Interviewer: How does a protein grip a surface where small hydrophobic patches lie among acidic side chains and exposed backbone? That is the problem posed by this site on thymidine kinase from Kyrpidia.

The target sequence is: MKTVKAAMRPGTSILIVGAMGVGKTTTARVLEQNYGYRRYSLAEPIHRVVETAFPWLKDEAKSIRRTYLQRTGAFLRSFVPNPILRHAEAALENSTGPLVIDDGRTVEEAEWARERGMAVVVLTCEDDERRRRLLARDGALPGPIAFKDATEQEWTRVQAPRVDTTHLSPAEAALALLAAIDL

The starting nanobody is: QVQLQESGGGLVQAGGSLRVSCAASGRSLSGYTMAWFRQAPGKEREFLAAMFRNGSPLYGDSVRGRFTISRDYAKNSVDLQLDGLRPEDTAVYYCAAIDARYFSIRPEMYDYWGQGTQVTVSS

Structure prediction before any mutation:
């Protein structure tokens, strides 16, 4: 009991914000495996639509699948209210324990999370290490423009505690994240 | 701006203990994440321990179980208790601070540094 809840009240859900390659998902897995969190992805409804509507894409190149995901996401976000956040809200309401959402990117998402009493934490990582992680994960790097793209930099405007994951193990990142939440 | 001054270094025999202290002036420690690093000759600075604003510690792998970080608000100081010292712990020990909203184990991320205190562990 005492070791798991050092920084937070029980049941506080978390939004992790950060650019690609900072370790959001690996940190969230530790929270799920060791701290009683359940992972949820904002992109989940997008993936479900794509997998249902375009099942043949499972055999296509990763870049082609990414295009369909991007277009489907844009389509879903064109509705008011935003169905991506409506699905996330339902996941929060239906969860019996705290959630960790591992793919936060925007100021809107951070504000949404705060309005629901969630904690928001930004993960950062030095650019060379992010490149290394992305190469190891994907076998290729995004281009320099995509890597530094404005949409990959929107996290810089999110006002929340920041944990630099450079040279941290996932377990260390999870501990630092939990300590930082008590802001 | 916060100013940091380390003290408490010295010579100690292997297996012994020492307490190094980081006194802060100009600002309260409550606004900062405080960290201890060390640097042996010819090596890069190594993260040892951090104290978050909320009082939680985090330890580097090489010192976990042997070193203990603590905070004293009355003295506005952060101390590192060094137990079970070994000759390889010989180094200059540095205190560092960054805004409380931030954490890193990378030395280059810290804005404020002390001048260091020498710890020497004899065989």
């Amino acid at each position: 009991m005492k070791t798991v809840k050092a920084a937070m009240r029980p049941g506080t859900s978390i939004l992790i914000v950060g650019a690609m390659g900072v370790g959001k998902t690996t940190t969230a897995r530790v929270l799920e495996q060791n701290y009683g969190y359940r992972r949820y992805s904002l992109a989940e409804p997008i993936h479900r639509v794509v997998e249902t509507a375009f099942p043949w894409l499972k055999d296509e190149a990763k870049s082609i699948r990414r295009t369909y995901l991007q277009r489907t996401g844009a389509f879903l976000r064109s509705f008011v209210p935003n169905p991506i956040l409506r699905h996330a809200e339902a996941a929060l309401e239906n969860s019996t324990g705290p959630l960790v959402i591992d793919d936060g990117r925007t100021v809107e998402e951070a504000e949404w999370a705060r309005e629901r009493g969630m904690a928001v934490v930004v993960l950062t990582c030095e650019d060379d290490e992010r490149r290394r992680r992305l190469l190891a994960r994907d076998g290729a790097l995004p281009g320099p423009i995509a890597f530094k793209d404005a949409t990959e930099q929107e996290w810089t405007r999110v006002q929340a505690p920041r944990v630099d994951t450079t040279h941290l193990s996932p377990a260390e990142a999870a501990l630092a994240l939990l300590a930082a939440i008590d802001l | 701006q916060v100013q940091l001054q380390e003290s408490g270094g010295g010579l100690v025999q292997a297996g012994g203990s020492l307490r190094v202290s980081c006194a802060a002036s100009g600002r309260s420690l409550s606004g900062y994440t405080m960290a201890w690093f060390r640097q042996a000759p010819g090596k890069e600075r190594e993260f040892l321990a951090a104290m978050f604003r909320n009082g939680s510690p985090l330890y580097g792998d090489s010192v976990r179980g042997r070193f203990t970080i603590s905070r004293d608000y009355a003295k506005n100081s952060v101390d590192l208790q060094l137990d079970g010292l070994r000759p390889e712990d010989t180094a200059v020990y540095y205190c560092a601070a960054i805004d409380a909203r931030y954490f890193s184990i990378r030395p280059e991320m810290y804005d404020y540094w002390g001048q260091g205190t020498q710890v020497t562990v004899s065989s």

Designer: Everything said here about structure and binding comes from computed predictions, not measurements. Numbering is sequential along each chain. The nanobody's CDR2 loop meets the target's C-terminal helix, while CDR3 follows the strand from Arg162 to Asp164 and the loop beyond. The starting design is our reference until a variant outranks it.

Interviewer: What happens with tyrosine 102 to leucine, phenylalanine 103 to leucine and arginine 106 to glycine?

Designer: That variant ranks far worse, with no reliable binding arrangement. In the reference, the binder's Tyr102 rests on the target's Arg162, Phe103 lies against Leu168 and Ala176, and Arg106 forms a salt bridge with Asp164. Losing both rings and the charge could all matter.

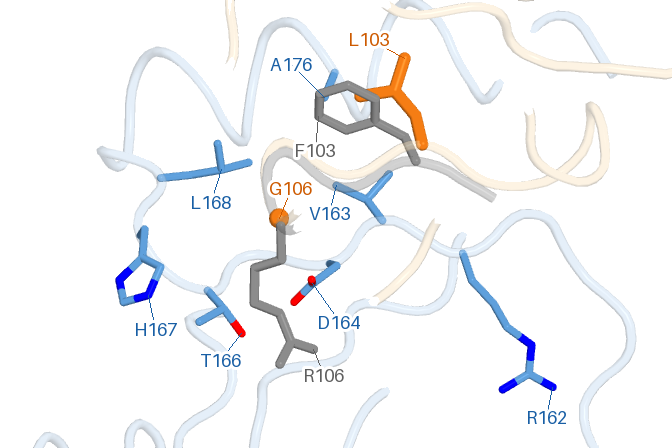
Phenylalanine 103 to leucine and arginine 106 to glycine, overlaid on the reference pose near Asp164 and Leu168, with old side chains gray, new ones orange and target residues blue. The close-ups each come from a single predicted structure, whose polar contacts are dashed; the text goes by what most predictions agree on, which may be fewer bonds.

Interviewer: And phenylalanine 52 to tryptophan, in CDR2?

Designer: It is predicted to impair binding severely, and the complex becomes uncertain. Phe52 covers the target's Ala176 and Ala179. Alanines let a ring lie close to a helix, and the larger indole may not fit the same way.

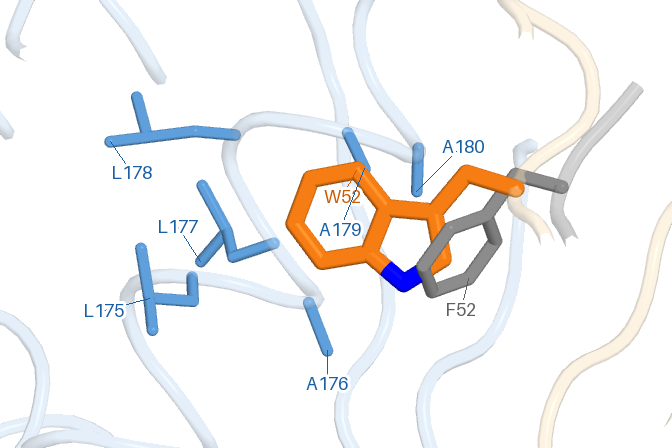
Phenylalanine 52 to tryptophan, overlaid on the reference pose near Ala176 and Ala179.

Interviewer: What about arginine 53 to tyrosine, leucine 58 to valine and isoleucine 105 to aspartate?

Designer: Much worse in rank, with no dependable placement. The original residues touch the target's Leu183, Leu175, and His167 with Leu168, respectively. Valine shortens a hydrophobic side chain and aspartate brings charge beside a leucine, but their effects cannot be separated.

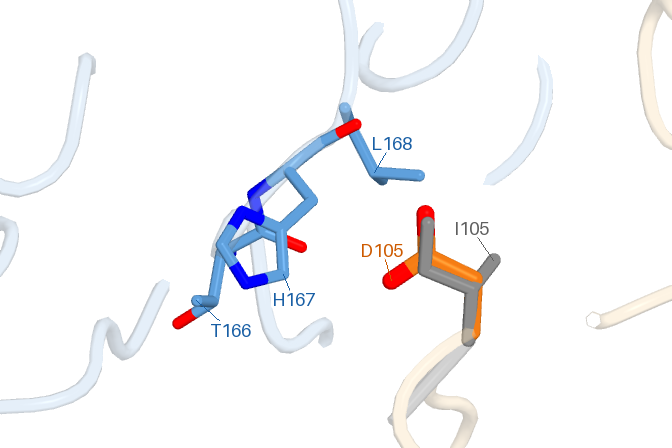
Isoleucine 105 to aspartate, overlaid on the reference pose near His167 and Leu168.

Interviewer: Phenylalanine 103 to tyrosine?

Designer: The added hydroxyl is predicted to impair binding greatly, leaving the pose unresolved. Phe103 hydrogen-bonds through its backbone to the backbone of the target's Arg162 and Asp164, with its ring against Leu168 and Ala176. A hydroxyl there may lack room or a partner to replace water.

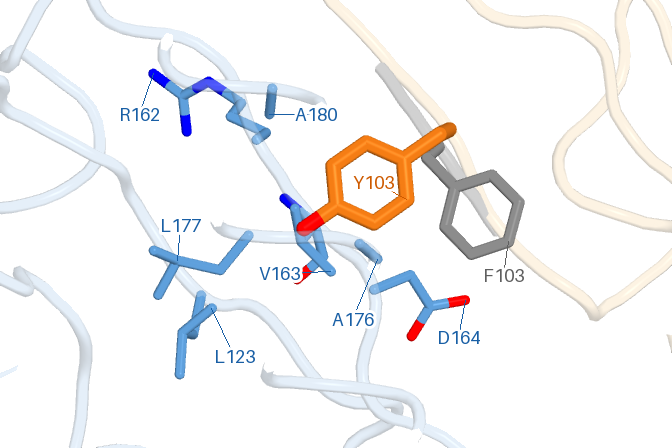
Phenylalanine 103 to tyrosine, overlaid on the reference pose near Val163 and Ala176.

Interviewer: Suppose phenylalanine 52 to tryptophan comes with arginine 53 to leucine and isoleucine 105 to leucine.

Designer: The combination ranks far worse and yields no trustworthy complex. Both leucines could in principle keep hydrophobic contact, with the target's Leu183 and Leu168, but they evidently do not rescue the tryptophan.

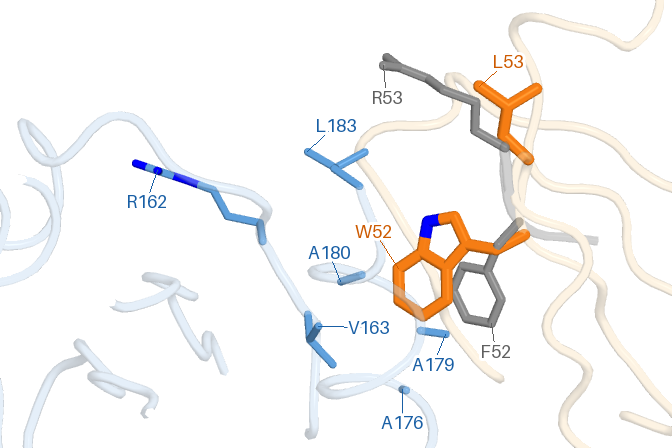
Phenylalanine 52 to tryptophan and arginine 53 to leucine, near Ala179 and Leu183.

Interviewer: How does leucine 58 to methionine fare?

Designer: It is predicted to improve binding and becomes the reference. Leu58 touched the target's Leu175, whereas Met58 reaches Glu172 and Ala176. The binder's framework residue Arg64 also gains a salt bridge with Glu172. The flexible, unbranched methionine may let this edge settle against the helix.

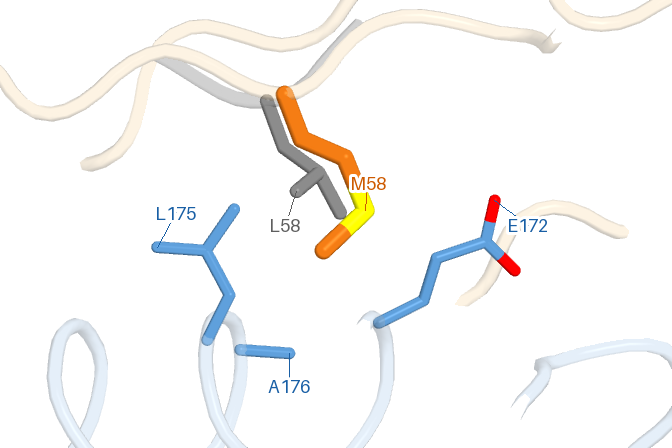
Leucine 58 to methionine, with Glu172, Leu175 and Ala176.

Interviewer: With Met58 in place, what does phenylalanine 52 to tryptophan do?

Designer: It ranks far below the reference. Trp52 trades the target's Ala176 and Ala179 for Pro161, Val163 and Ala180. The pose shifts and the binder's Phe103 loses Leu168, suggesting that the larger ring is accommodated at CDR3's expense.

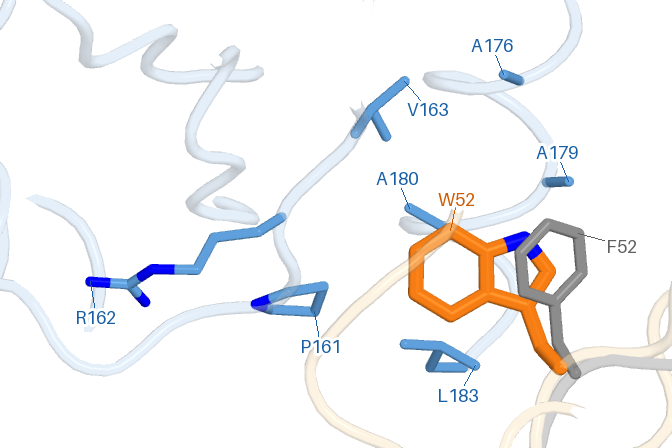
Phenylalanine 52 to tryptophan, with the old binder overlaid on the new pose near Pro161, Val163 and Ala180.

Interviewer: And phenylalanine 103 to glutamine?

Designer: Predicted binding is badly impaired, and no clear pose emerges. Glutamine could keep the backbone hydrogen bonds, but its polar amide is probably a poor replacement for a ring against the target's Leu168 and Ala176.

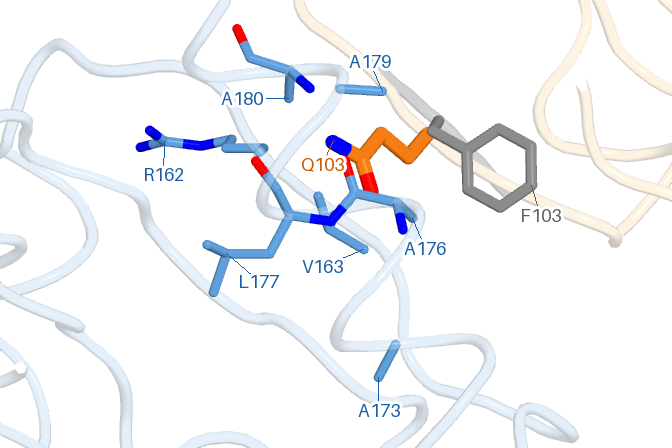
Phenylalanine 103 to glutamine, overlaid on the reference pose near Val163 and Ala176.

Interviewer: What of phenylalanine 52 to tyrosine?

Designer: This too ranks far worse, with the binder's position uncertain. The methyl groups of the target's Ala176 and Ala179 offer a hydroxyl no hydrogen bond, and like tryptophan, tyrosine may simply need more space.

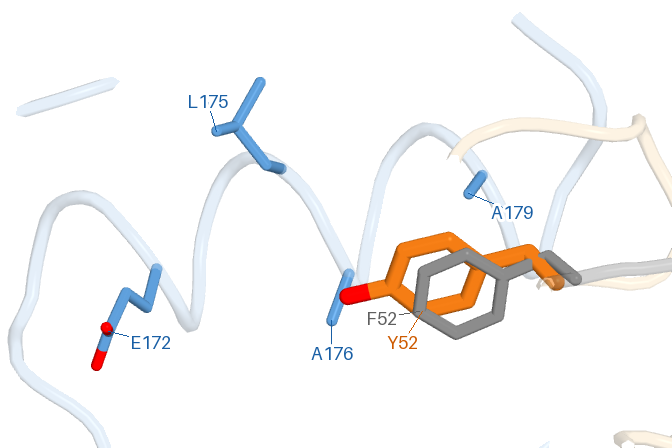
Phenylalanine 52 to tyrosine, near Ala176 and Ala179.

Interviewer: Take leucine 29 to isoleucine, proline 57 to threonine and isoleucine 105 to asparagine.

Designer: Together they rank better, and all three enter the reference. Asn105 keeps isoleucine's contacts with the target's His167 and Leu168 and adds a hydrogen bond to the His167 backbone. Thr57 grazes Leu175, where proline had no lasting contact, and position 29 in CDR1 has none before or after. The hydrogen bond is a plausible contributor, but its effect is not isolated.

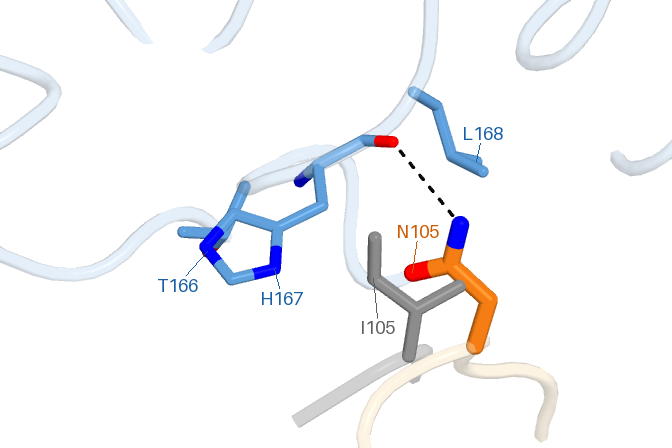
Isoleucine 105 to asparagine, with Thr166, His167 and Leu168.

Interviewer: Tyrosine 59 to asparagine, arginine 101 to tyrosine and serine 104 to lysine?

Designer: The variant ranks much worse and cannot be placed reliably. Tyr59 only brushed the target's Glu172, and Arg101 bonded to Arg162 through backbone. Ser104 hydrogen-bonded to Asp164; lysine has a complementary charge but may be too long for that spot. Any of the three could be responsible.

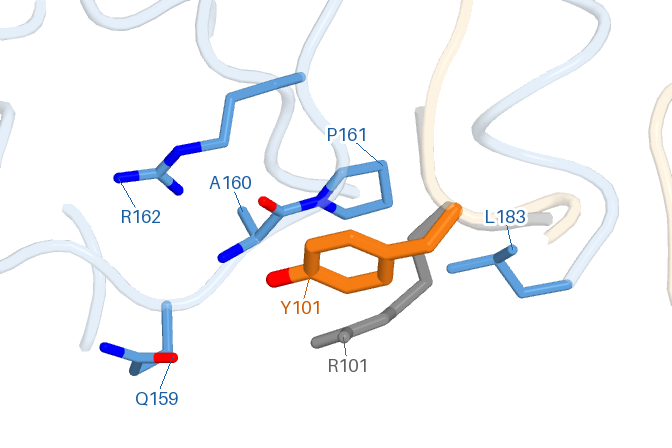
Arginine 101 to tyrosine, near Pro161, Arg162 and Leu183.

Interviewer: How does phenylalanine 52 to tryptophan fare on this reference?

Designer: It ranks worse, though less drastically than before. Trp52 keeps the target's Ala179, gives up Ala176 and reaches Val163, Ala180 and Leu183. As the pose shifts, the binder's Arg64 gains contact with Lys2, but Met58 loses Leu175 and Phe103 loses Leu168. The new contacts apparently do not repay those losses.

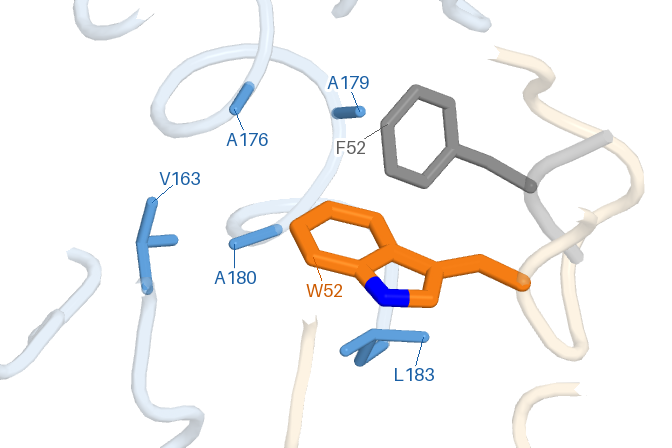
Phenylalanine 52 to tryptophan, with Val163, Ala179, Ala180 and Leu183.

Interviewer: What about arginine 53 to lysine, asparagine 54 to aspartate and arginine 101 to isoleucine?

Designer: They are predicted to impair binding sharply, with no credible pose. Arg53 has no steady contact in this reference, but Asn54 touches the target's Ala179 and hydrogen-bonds to Asp182. Aspartate would put like charges together there, and isoleucine might disturb the backbone pairing with Arg162. Neither explanation is tested alone.

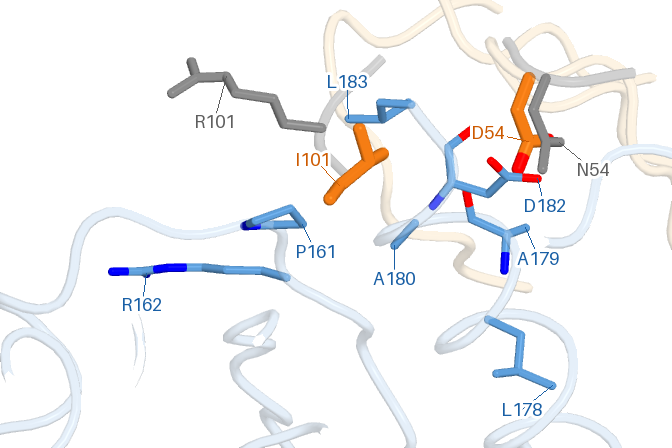
Asparagine 54 to aspartate and arginine 101 to isoleucine, overlaid on the reference pose near Arg162 and Asp182.

Interviewer: And alanine 100 to valine, in CDR3?

Designer: Valine is predicted to improve binding, so it joins the reference. Ala100 made no persistent contact, while Val100 reaches the target's Leu183. The extra methyl groups seem to close a hydrophobic gap.

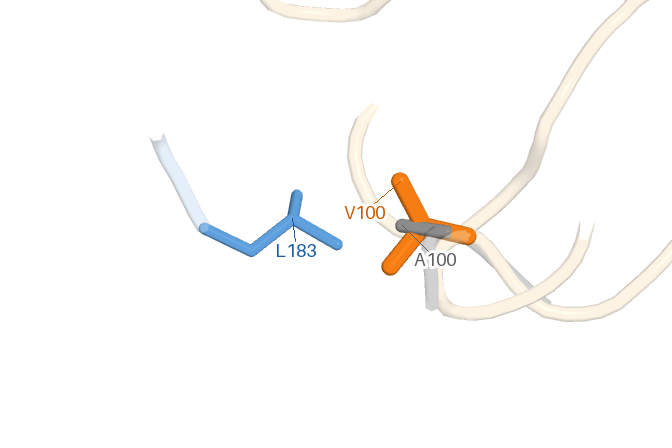
Alanine 100 to valine, with Leu183.

Interviewer: Consider phenylalanine 52 to tyrosine, serine 56 to arginine and arginine 106 to tyrosine.

Designer: That set ranks far worse, and its pose is undetermined. Tyr52 was already unfavorable alone. Arginine adds bulk where Ser56 skimmed the target's Leu175 and Ala179, and replacing Arg106 removes salt bridges that by now involve both Glu126 and Asp164.

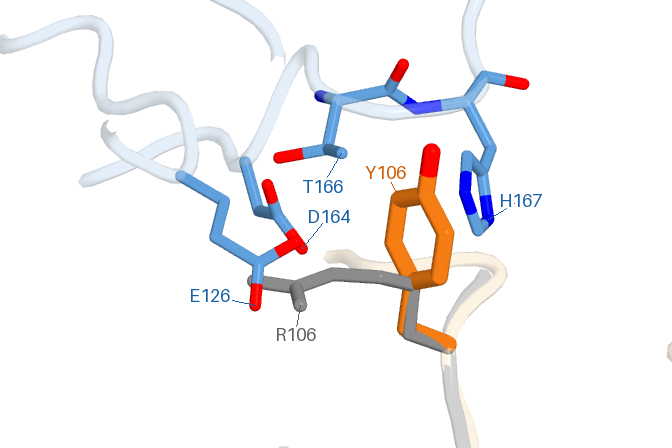
Arginine 106 to tyrosine, overlaid on the reference pose near Glu126 and Asp164.

Interviewer: What does arginine 106 to tyrosine do by itself?

Designer: It is enough to impair predicted binding severely, again without a settled complex. A ring might cover the target's Thr166 and His167 as arginine does, but it cannot balance the neighboring carboxylates.

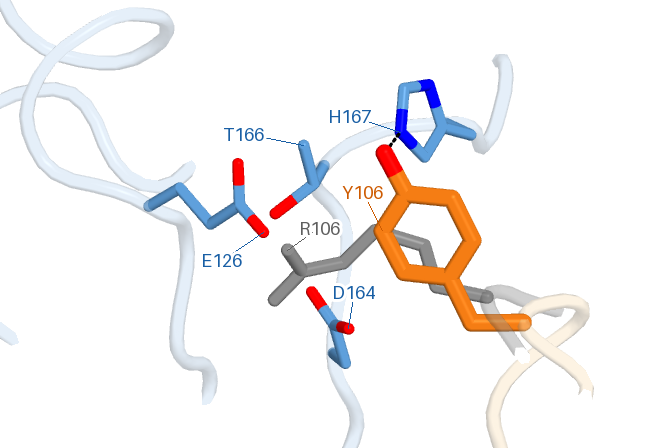
Arginine 106 to tyrosine, near Glu126, Asp164, Thr166 and His167.

Interviewer: And arginine 106 to asparagine?

Designer: It ranks far worse as well. Asn106 hydrogen-bonds to the target's Glu126, but the salt bridges vanish, and the binder's Asn105 no longer nestles against His167 and Leu168. Arginine's charge and reach thus appear to hold its neighbor in place too.

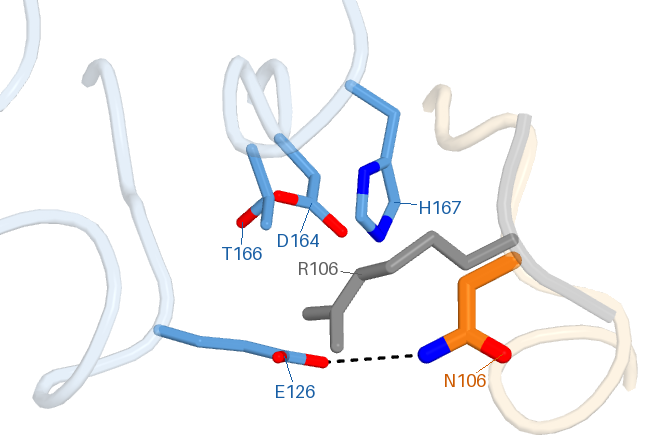
Arginine 106 to asparagine, with Glu126, Asp164 and His167.

Interviewer: Tyrosine 59 to tryptophan, serine 104 to valine and arginine 106 to aspartate?

Designer: Predicted binding is greatly impaired, with no convincing arrangement. Tryptophan enlarges a residue at the fringe near the target's Glu172, valine lacks the hydroxyl that bonded to Asp164, and aspartate faces Glu126 and Asp164 with like charge. Repulsion is a likely factor, though not isolated.

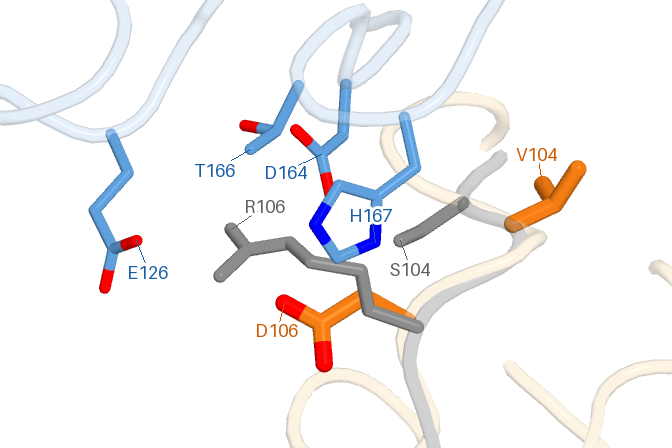
Arginine 106 to aspartate and serine 104 to valine, overlaid on the reference pose near Glu126 and Asp164.

Interviewer: Which design comes out best overall?

Designer: The one carrying Ile29, Thr57, Met58, Val100 and Asn105. It ranks far better than the start, with a confidently predicted interface.

Its sequence is: QVQLQESGGGLVQAGGSLRVSCAASGRSISGYTMAWFRQAPGKEREFLAAMFRNGSTMYGDSVRGRFTISRDYAKNSVDLQLDGLRPEDTAVYYCAAIDVRYFSNRPEMYDYWGQGTQVTVSS

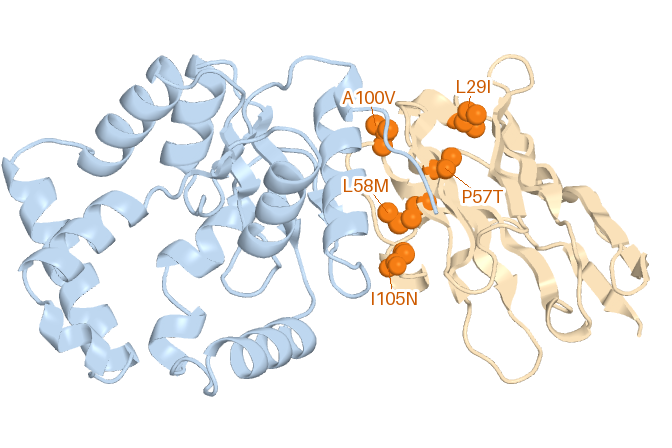
The final complex, with the target pale blue, the binder pale orange and side chains that differ from the start as orange spheres.

Interviewer: So what does this target want from a binder?

Designer: The predictions favor phenylalanine at binder positions 52 and 103, against the target's Ala176, Ala179 and Leu168, and arginine at 106 to pair with Glu126 and Asp164. The best design also keeps CDR3's backbone pairing with the target strand, and small polar side chains at 54, 104 and 105 that hydrogen-bond to Asp182, Asp164 and the His167 backbone, although those positions were only varied in combinations.

Around that core, the predictions favor modest hydrophobic adjustments: valine at 100 for Leu183, and methionine at 58, which ends up against Leu168 and Glu172 while the binder's Arg64 bridges to Glu172. They argue against larger or more polar replacements for either phenylalanine, against giving up Arg106 and, more tentatively, against acidic side chains facing the target's carboxylates.